# A minibinder for Bacteroidota alpha-ketoglutarate decarboxylase

Target, alpha-ketoglutarate decarboxylase: MRKNKHFLSKLLIISILITAFASNTTIAQVSASYSNFWEKVQFGGGLGIGFGNDSFNASVSPSAIYQVNPMFAVGTGLNFNYSKFGDHKLTAYGASALTLFNIVPAIQLSAEFEQMRINRDFGINGSTIEDNYWNSALFLGIGYSNQNVTFGIRYDVLYDDEKSIYADALMPFVRVYF

Starting binder: DHHSEIAADAEKAAAFFEVFQRWYIHKLRRRLARVRRLREEQGGGNLDLAKAKTRLELKLRMLKAGARGPVDVYGN

Structure prediction before any mutation:
């Protein structure tokens, strides 16, 4: 079923380290300044995994959000993507920067810049063509917040169908807080 | 009650993503059909159309393989 235990375990270890760092900020709780800062930091991210006939894809997106005040947060994250279809594969990695504004408690605006390095191959007429390139995305979004969940839509204003790994410029999103 | 709210919100989020995923699949299928038709009309020698076909097939297979939408989870 799942064949890439080594790759998956590396991704899990990275996620655990990020989570442990957030959880273990108290190892040497000797500064109130550090305590106040880390109380405003939320660590997290996303996971994706999929299977099909002769196909597999996985993604891990560790990230952190700093809540500057009740209406404003900033964040940064890393993105790792792997897809395999037969003998063809795509890997992508990169980073993102996120800005969140709650104009009212229930409505959240967002801007997210993503820079990805993409490596993929194509099977064309019995041969393989390889691409290695950079892709930039700028997501502008609006969401509905209800206590611990925000969900909405975002649009990539830099969307390039040839370069983007995403199916469309318009995407749903969900952001969950604990 | 906190757990039941999270479960209800997760169900709403899944339904929300499913609507977009179905829409993406239909949209990509239409585009792929057009590219395939153009390739048939041109005898299959157009490299730009061959690249487009492969790109759309890859995107469609990633969606059908059940790639989860962007769900980000944050905790203390």
């Amino acid at each position: 079923m799942r064949k890439n235990k080594h790759f998956l375990s590396k991704l899990l270890i990275i996620s655990i380290l990020i989570t442990a760092f957030a959880s273990n900020t108290t190892i040497a709780q000797v500064s109130a300044s550090y305590s106040n800062f880390w109380e405003k930091v939320q660590f997290g991210g996303g996971l994706g995994i999929g299977f099909g006939n002769d196909s597999f894809n996985a993604s891990v997106s560790p990230s952190a959000i700093y809540q500057v005040n009740p209406m404003f947060a900033v964040g940064t994250g890393l993105n790792f993507n792997y897809s395999k279809f037969g003998d063809h594969k795509l890997t992508a990695y990169g980073a993102s920067a996120l800005t969140l504004f709650n104009i009212v408690p229930a409505i959240q605006l967002s801007a997210e810049f993503e820079q990805m390095r993409i490596n993929r191959d194509f099977g064309i007429n019995g041969s393989t063509i390889e691409d290695n390139y950079w892709n930039s995305a700028l997501f502008l979004g609006i969401g509905y917040s209800n206590q611990n969940v925000t969900f909405g839509i975002r649009y990539d204003v830099l969307y390039d169908d040839e370069k983007s790994i995403y199916a469309d410029a318009l995407m749903p999103f969900v952001r969950v807080y604990f | 009650d906190h757990h039941s709210e999270i479960a209800a919100d997760a169900e709403k989020a899944a339904a929300f993503f499913e609507v977009f995923q179905r829409w993406y699949i239909h949209k990509l299928r239409r585009r792929l059909a057009r590219v395939r038709r153009l390739r048939e009309e041109q005898g299959g020698g157009n490299l730009d159309l061959a690249k487009a076909k492969t790109r759309l097939e890859l995107k469609l297979r990633m969606l059908k393989a059940g790639a989860r939408g962007p769900v980000d989870v944050y905790g203390n």

All structures and binding effects described here were predicted by computation, and none was measured.

## Side chains of the helices and strand

The first mutant, K59F, was predicted to bind worse than the starting design. In binder helix 2, Lys59 had formed a salt bridge with target Asp161 and hydrogen bonds to target Tyr159 and the backbone of Asp161 and Tyr166. Phenylalanine lay against target Ile165, Tyr166 and Ala167 instead, and binder Arg55 also lost its salt bridge to Asp161. Nonpolar contact apparently could not replace this polar network. The starting design remained the template, the best design so far on which each mutant was built.

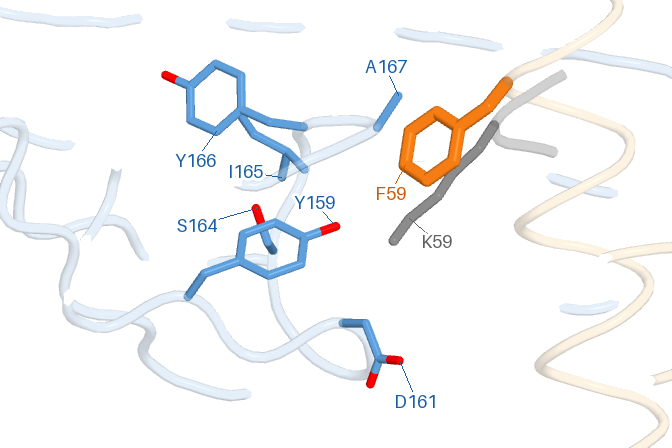
K59F is shown with the old side chain gray, the new one orange, and target Tyr159, Asp161, Ser164, Ile165, Tyr166 and Ala167 blue. Dashes in these pictures mark polar contacts in a single prediction; some don't hold up in repeat predictions, and the text doesn't count them.

The modelled interface after A10L/R61A was plausibly more stable, and this mutant became the template. Binder Leu10 reached target Val176, whereas alanine had lacked a steady partner. Binder Ala61 gave up arginine's packing against target Phe85 and only grazed Ser55 and Asn57. The added hydrophobic contact may have helped, but neither substitution was tested alone.

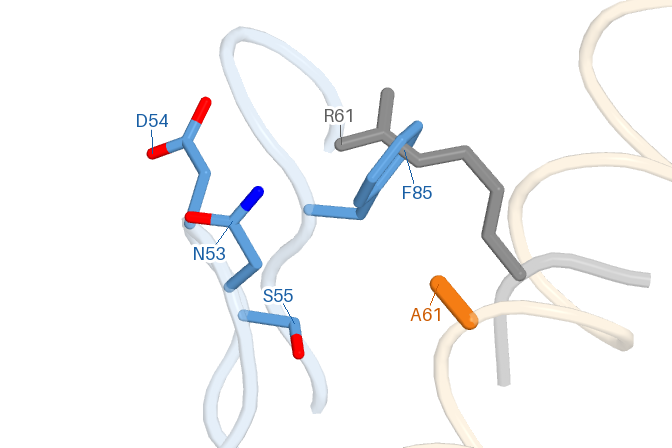
R61A is shown with target Asn53, Asp54, Ser55 and Phe85.

Against the target, the A13H/Y74D form was predicted to perform worse than the template. Binder Tyr74 had nestled among target residues including Phe43, Ile65, Arg175 and Tyr177, hydrogen-bonding to Ser63 and pairing its backbone with Val176 and Phe178. Aspartate kept none of this, binder position 13 exchanged target Val174 for Phe151, and the binder shifted. Losing the aromatic anchor was the likelier cause, although the pair could not be separated.

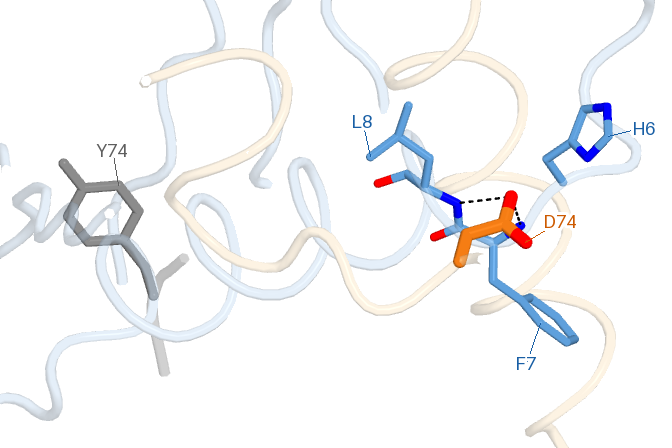
Y74D is shown near target His6, Phe7 and Leu8, with the old binder laid onto the new pose.

## Helical contacts and the loops

Predicted binding improved after T54A, which was carried forward. Like threonine, binder Ala54 rested on target His88 and Phe122. Nearby, binder Glu57 gained a hydrogen bond to target His88 and binder Leu47 met target Ile124. Alanine favors a helix more than threonine does, and it may also have suited these rings by presenting no hydroxyl.

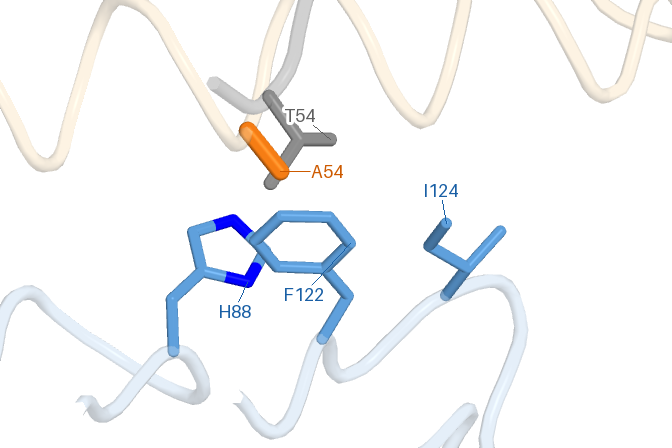
T54A is shown with target His88, Phe122 and Ile124.

For the R55H mutant, the computed strength of binding persisted, and the template was unchanged. Binder Arg55 had made a salt bridge and a hydrogen bond with target Asp161. Histidine instead hydrogen-bonded to target Arg120 and the Ser164 backbone while staying against Glu162. One set of polar contacts seemingly compensated for the other.

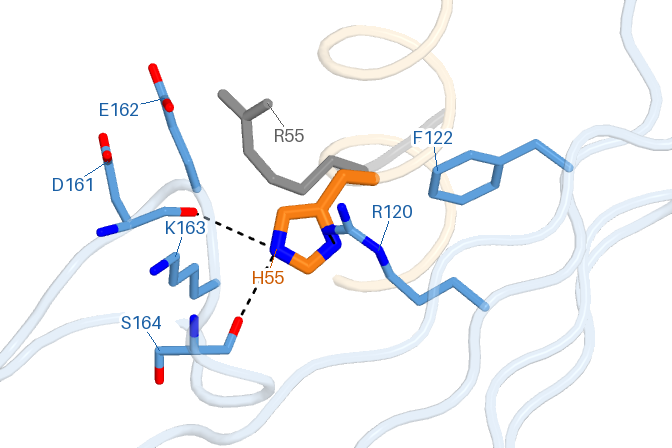
R55H is shown with target Arg120, Phe122, Asp161, Glu162 and Ser164.

The prediction for R68K was that binding stayed flat, so arginine was retained. In the binder's loop, Arg68 had formed salt bridges with target Glu112 and Glu114 and touched Tyr166, but it also lay near the positive target Arg154. Lysine found no lasting partner. Lost attraction and relieved repulsion may have roughly cancelled.

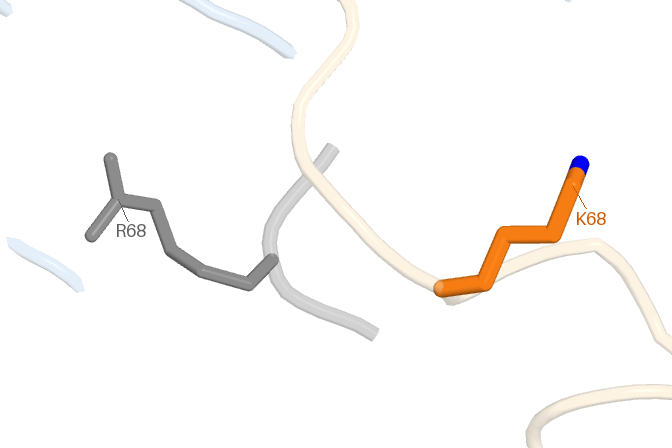
R68K is shown with the old binder laid onto the new pose and no target residue close enough to draw.

Set beside the template, I6W/A65T was computed to be about equivalent and was not adopted. Binder Trp6 kept isoleucine's contact with target Phe178 and added packing and a hydrogen bond at Asn148. Binder position 65 moved from target Asn57 to Gly50. The larger side chains were accommodated together without an evident net gain.

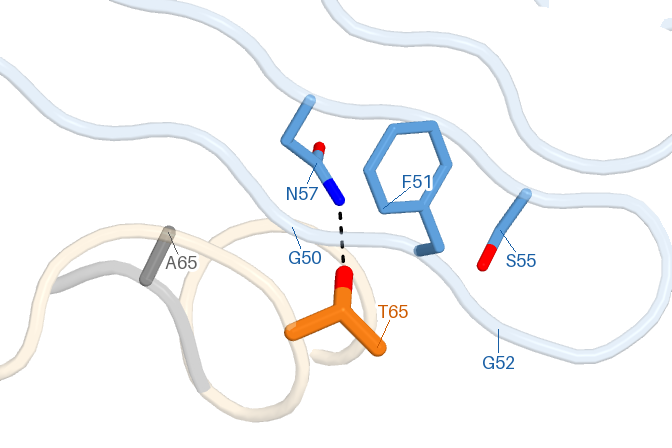
A65T is shown with target Gly50, Phe51 and Asn57, the old binder laid onto the new pose.

With L63V, the predicted interface was plausibly more stable, and valine entered the template. Binder Leu63 had sat against target Ala167, which the shorter valine scarcely reached. Elsewhere, binder Leu58 traded target Phe122 for Leu90, and binder Asp72 met target Arg175. The helix may have settled differently, but the local contact did not explain the gain.

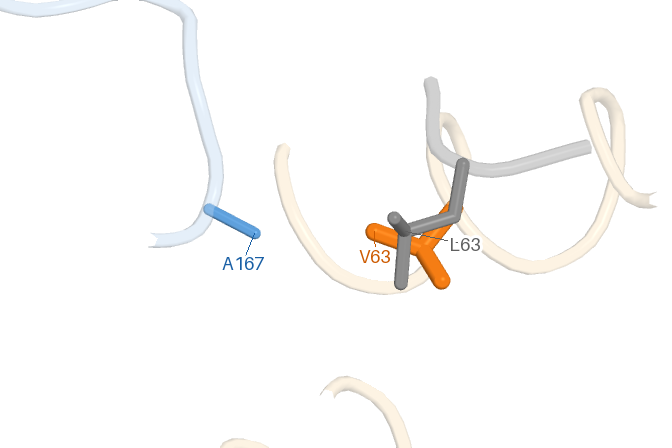
L63V is shown with target Ala167.

The N76G form was expected to perform better than the template and replaced it. The binder's terminal Asn76 had only brushed target Glu39, Val41, Gln42 and Phe178, and glycine kept just a faint contact with Phe178. In helix 1, binder His2 and Asp9 gained hydrogen bonds to target Asn148 and Asn146, respectively. Any benefit of the small, flexible terminus was probably indirect.

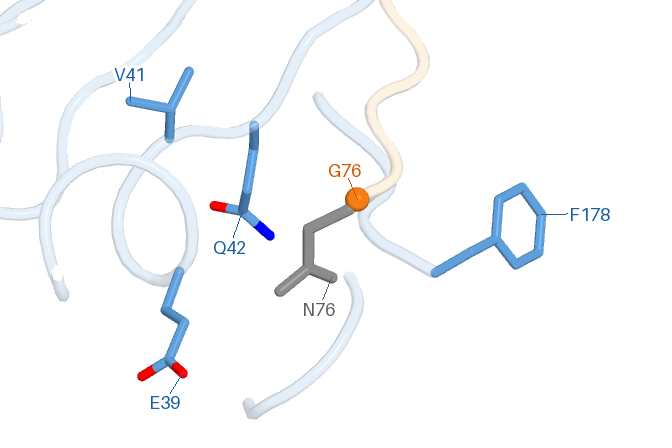
N76G is shown with target Glu39, Val41, Gln42 and Phe178.

## Helix 1 against the target's strands

Predicted binding deteriorated sharply after F16W/F20Y. Binder Trp16 kept phenylalanine's contacts with target Phe151, Gly152, Ile153 and Pro172 and added Val174. Binder Tyr20 held target Ile153 and Pro172 but lost Leu170 and Met171, and binder Tyr24 also parted from Met171. A bulkier ring, a hydroxyl on a nonpolar surface, or both may have spoiled a close fit. Both phenylalanines stayed.

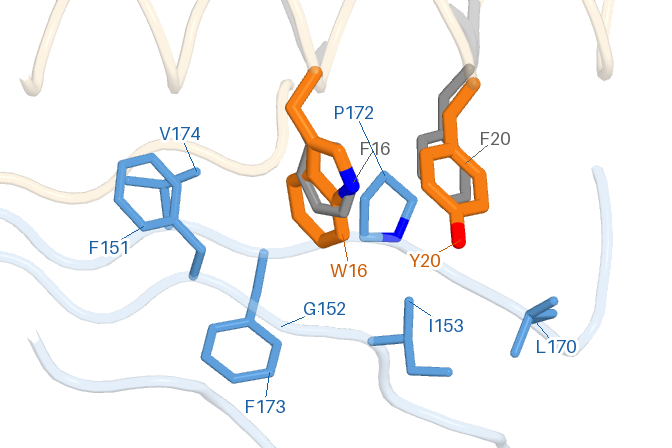
F16W/F20Y is shown with target Phe151, Ile153, Leu170, Pro172 and Val174, the old binder laid onto the new pose.

For I6V/L10I, the modelled strength of binding shrank. Binder Val6 touched target Phe178 in place of Asn148, and binder His2 lost its hydrogen bond to that asparagine. Binder Ile10 lacked even leucine's light contact with target Val174 and Val176. Reach and branching thus seemed to matter, although the responsible position remained uncertain.

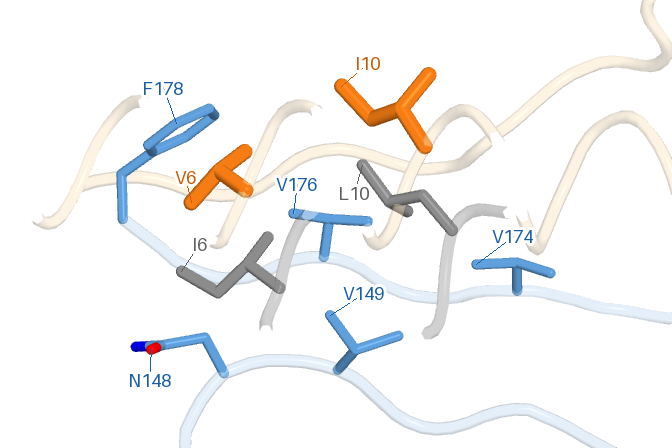
I6V/L10I is shown with target Asn148, Val149, Val174, Val176 and Phe178.

## The face of helix 2

For A54S, the prediction was that binding went down. Binder Ser54 met target His88 and Phe122 just as alanine had, while binder Leu58 lost target Ser83 and binder Phe20 and Tyr24 lost target Met171. Serine and threonine both ranked below alanine, which suggested a cost of burying a hydroxyl, or of a less stable helix, more than of size alone.

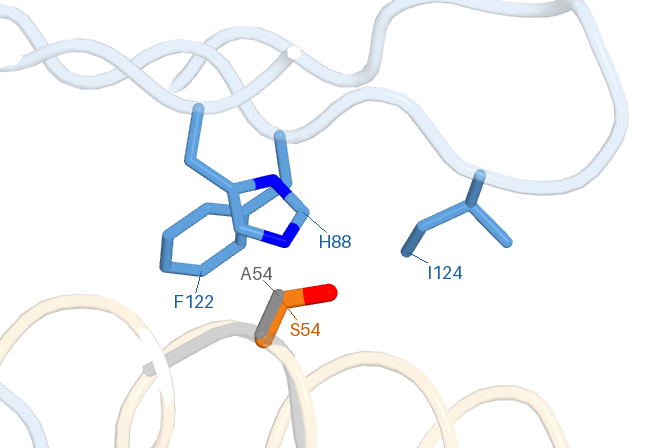
A54S is shown with target His88, Phe122 and Ile124.

Relative to the template, K51N was computed to be worse. Binder Lys51 had skimmed target Phe122, Ile124 and Ile129, whereas asparagine settled against Phe122 alone. These contacts offered no clear explanation, though asparagine's low helix propensity may have contributed.

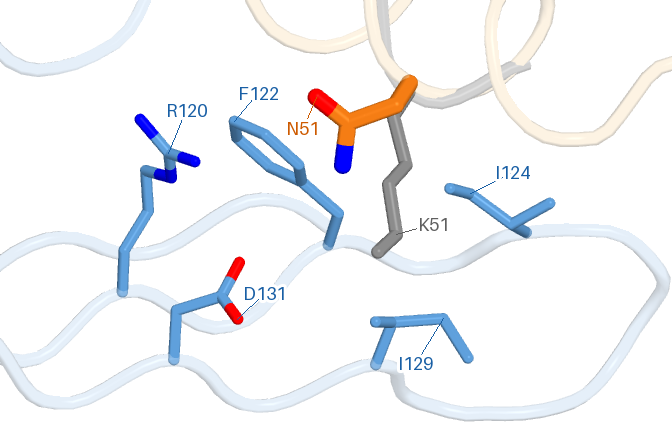
K51N is shown with target Arg120, Phe122, Ile124, Ile129 and Asp131.

The interface modelled for A65G was plausibly less stable. The methyl group of binder Ala65 had fitted against target Gly50 and Phe51, while glycine made only glancing contact with Ile49 and Asn57. Binder helix 1 also lost contacts with target Ile153 and Met171. Since threonine had been tolerated alongside I6W, this position appeared to need at least a small side chain, for packing or for helix rigidity.

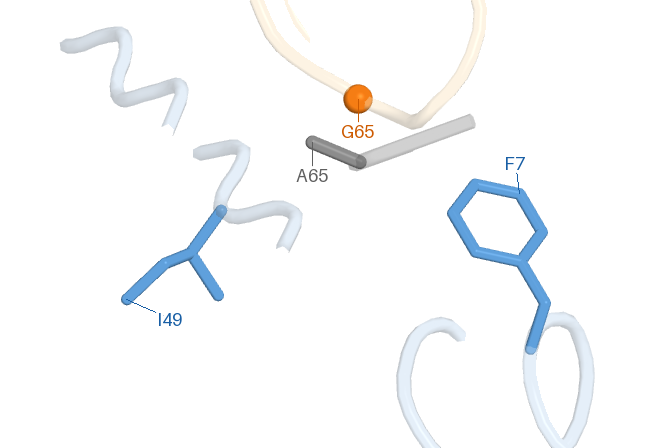
A65G is shown with target Phe7 and Ile49, the old binder laid onto the new pose.

## The strand region and charged helical positions

The D72V form was predicted to perform worse than the template. Valine preserved the binder strand's backbone pairing with target Val174 and Val176 and added contact with Arg175, but it could not make aspartate's hydrogen bond to the target Gly46 backbone. Helix 1 also lost its hydrogen bonds to target Asn146 and Asn148. These polar losses apparently outweighed valine's preference for strands.

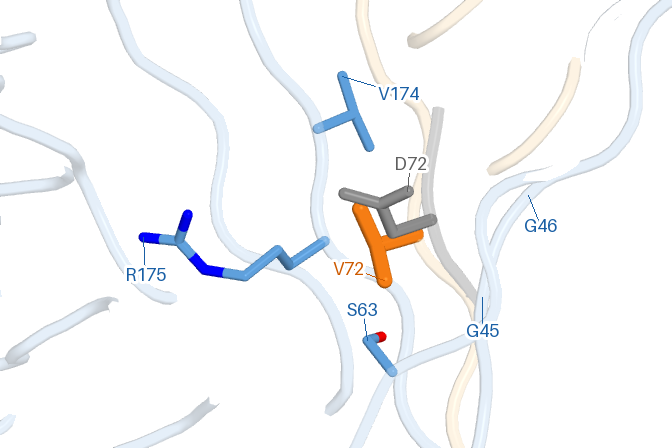
D72V is shown with target Gly45, Gly46, Ser63, Val174 and Arg175.

Computed binding deteriorated after K12E/E57S. Binder Glu12 lay more firmly against target Phe151 than lysine had. Binder Ser57 still touched target Phe85 but lacked glutamate's hydrogen bond to His88. Serine was perhaps too short to span that gap, although the charge reversal at position 12 could also have been costly.

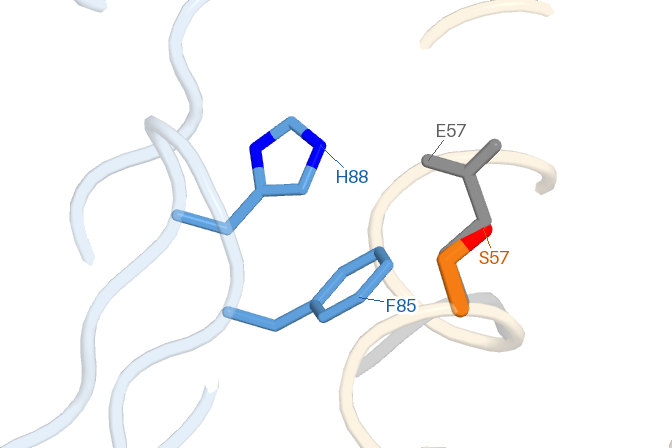
E57S is shown with target Phe85 and His88.

For the P70W mutant, the expected strength of binding declined. Tryptophan kept binder Pro70's contacts with target Arg154, Met171, Phe173 and Val174, adding packing against Tyr166 and a backbone hydrogen bond with Pro172. However, binder His2 and Ile6 lost target Asn148, and binder Phe16 lost target Ile153. Proline's rigidity just ahead of the strand may have been worth more than the extra contact.

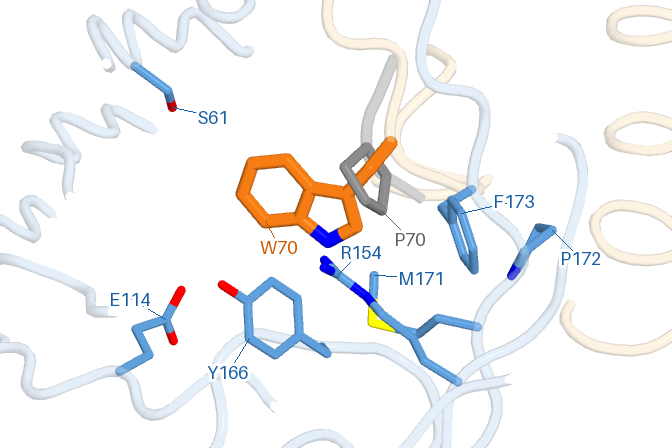
P70W is shown with target Arg154, Tyr166, Met171, Pro172 and Phe173.

## The interface as a whole

The best design carried A10L/T54A/R61A/L63V/N76G. It ranked far above the start in predicted binding, and its interface was modelled with confidence.

Best binder: DHHSEIAADLEKAAAFFEVFQRWYIHKLRRRLARVRRLREEQGGGNLDLAKAKARLELKLAMVKAGARGPVDVYGG

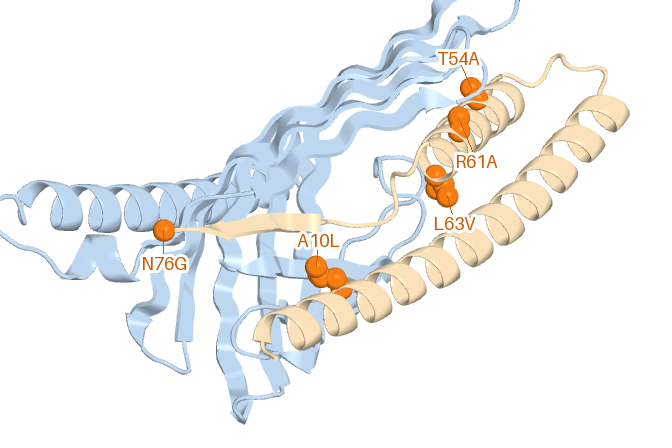
The final complex is shown with the target pale blue, the binder pale orange and the side chains that differ from the start as orange spheres.

The predictions favored a binder strand paired with the backbone of target Val174, Val176 and Phe178 on one side and Phe43 and Gly45 on the other. On the binder, rigid Pro70 led into it, Asp72 supplied a hydrogen-bond acceptor and Tyr74 provided an aromatic anchor. In helix 1, they favored Phe16 and Phe20 over the nonpolar surface around target Ile153 and Pro172. In helix 2, they favored positive Lys59 near target Asp161, alanine at binder positions 54 and 65, and possibly a long polar side chain at 57 to reach target His88. Valine was preferred to leucine at binder position 63 and glycine to asparagine at 76, while 55 accepted histidine and 68 lysine.

The predictions disfavored replacing binder Lys59 or Asp72 with nonpolar residues, enlarging Phe16 and Phe20 together, and placing asparagine at 51, a hydroxyl at 54, glycine at 65 or tryptophan at 70. Added contact alone was a poor guide, since every single substitution that improved predicted binding made a side chain smaller.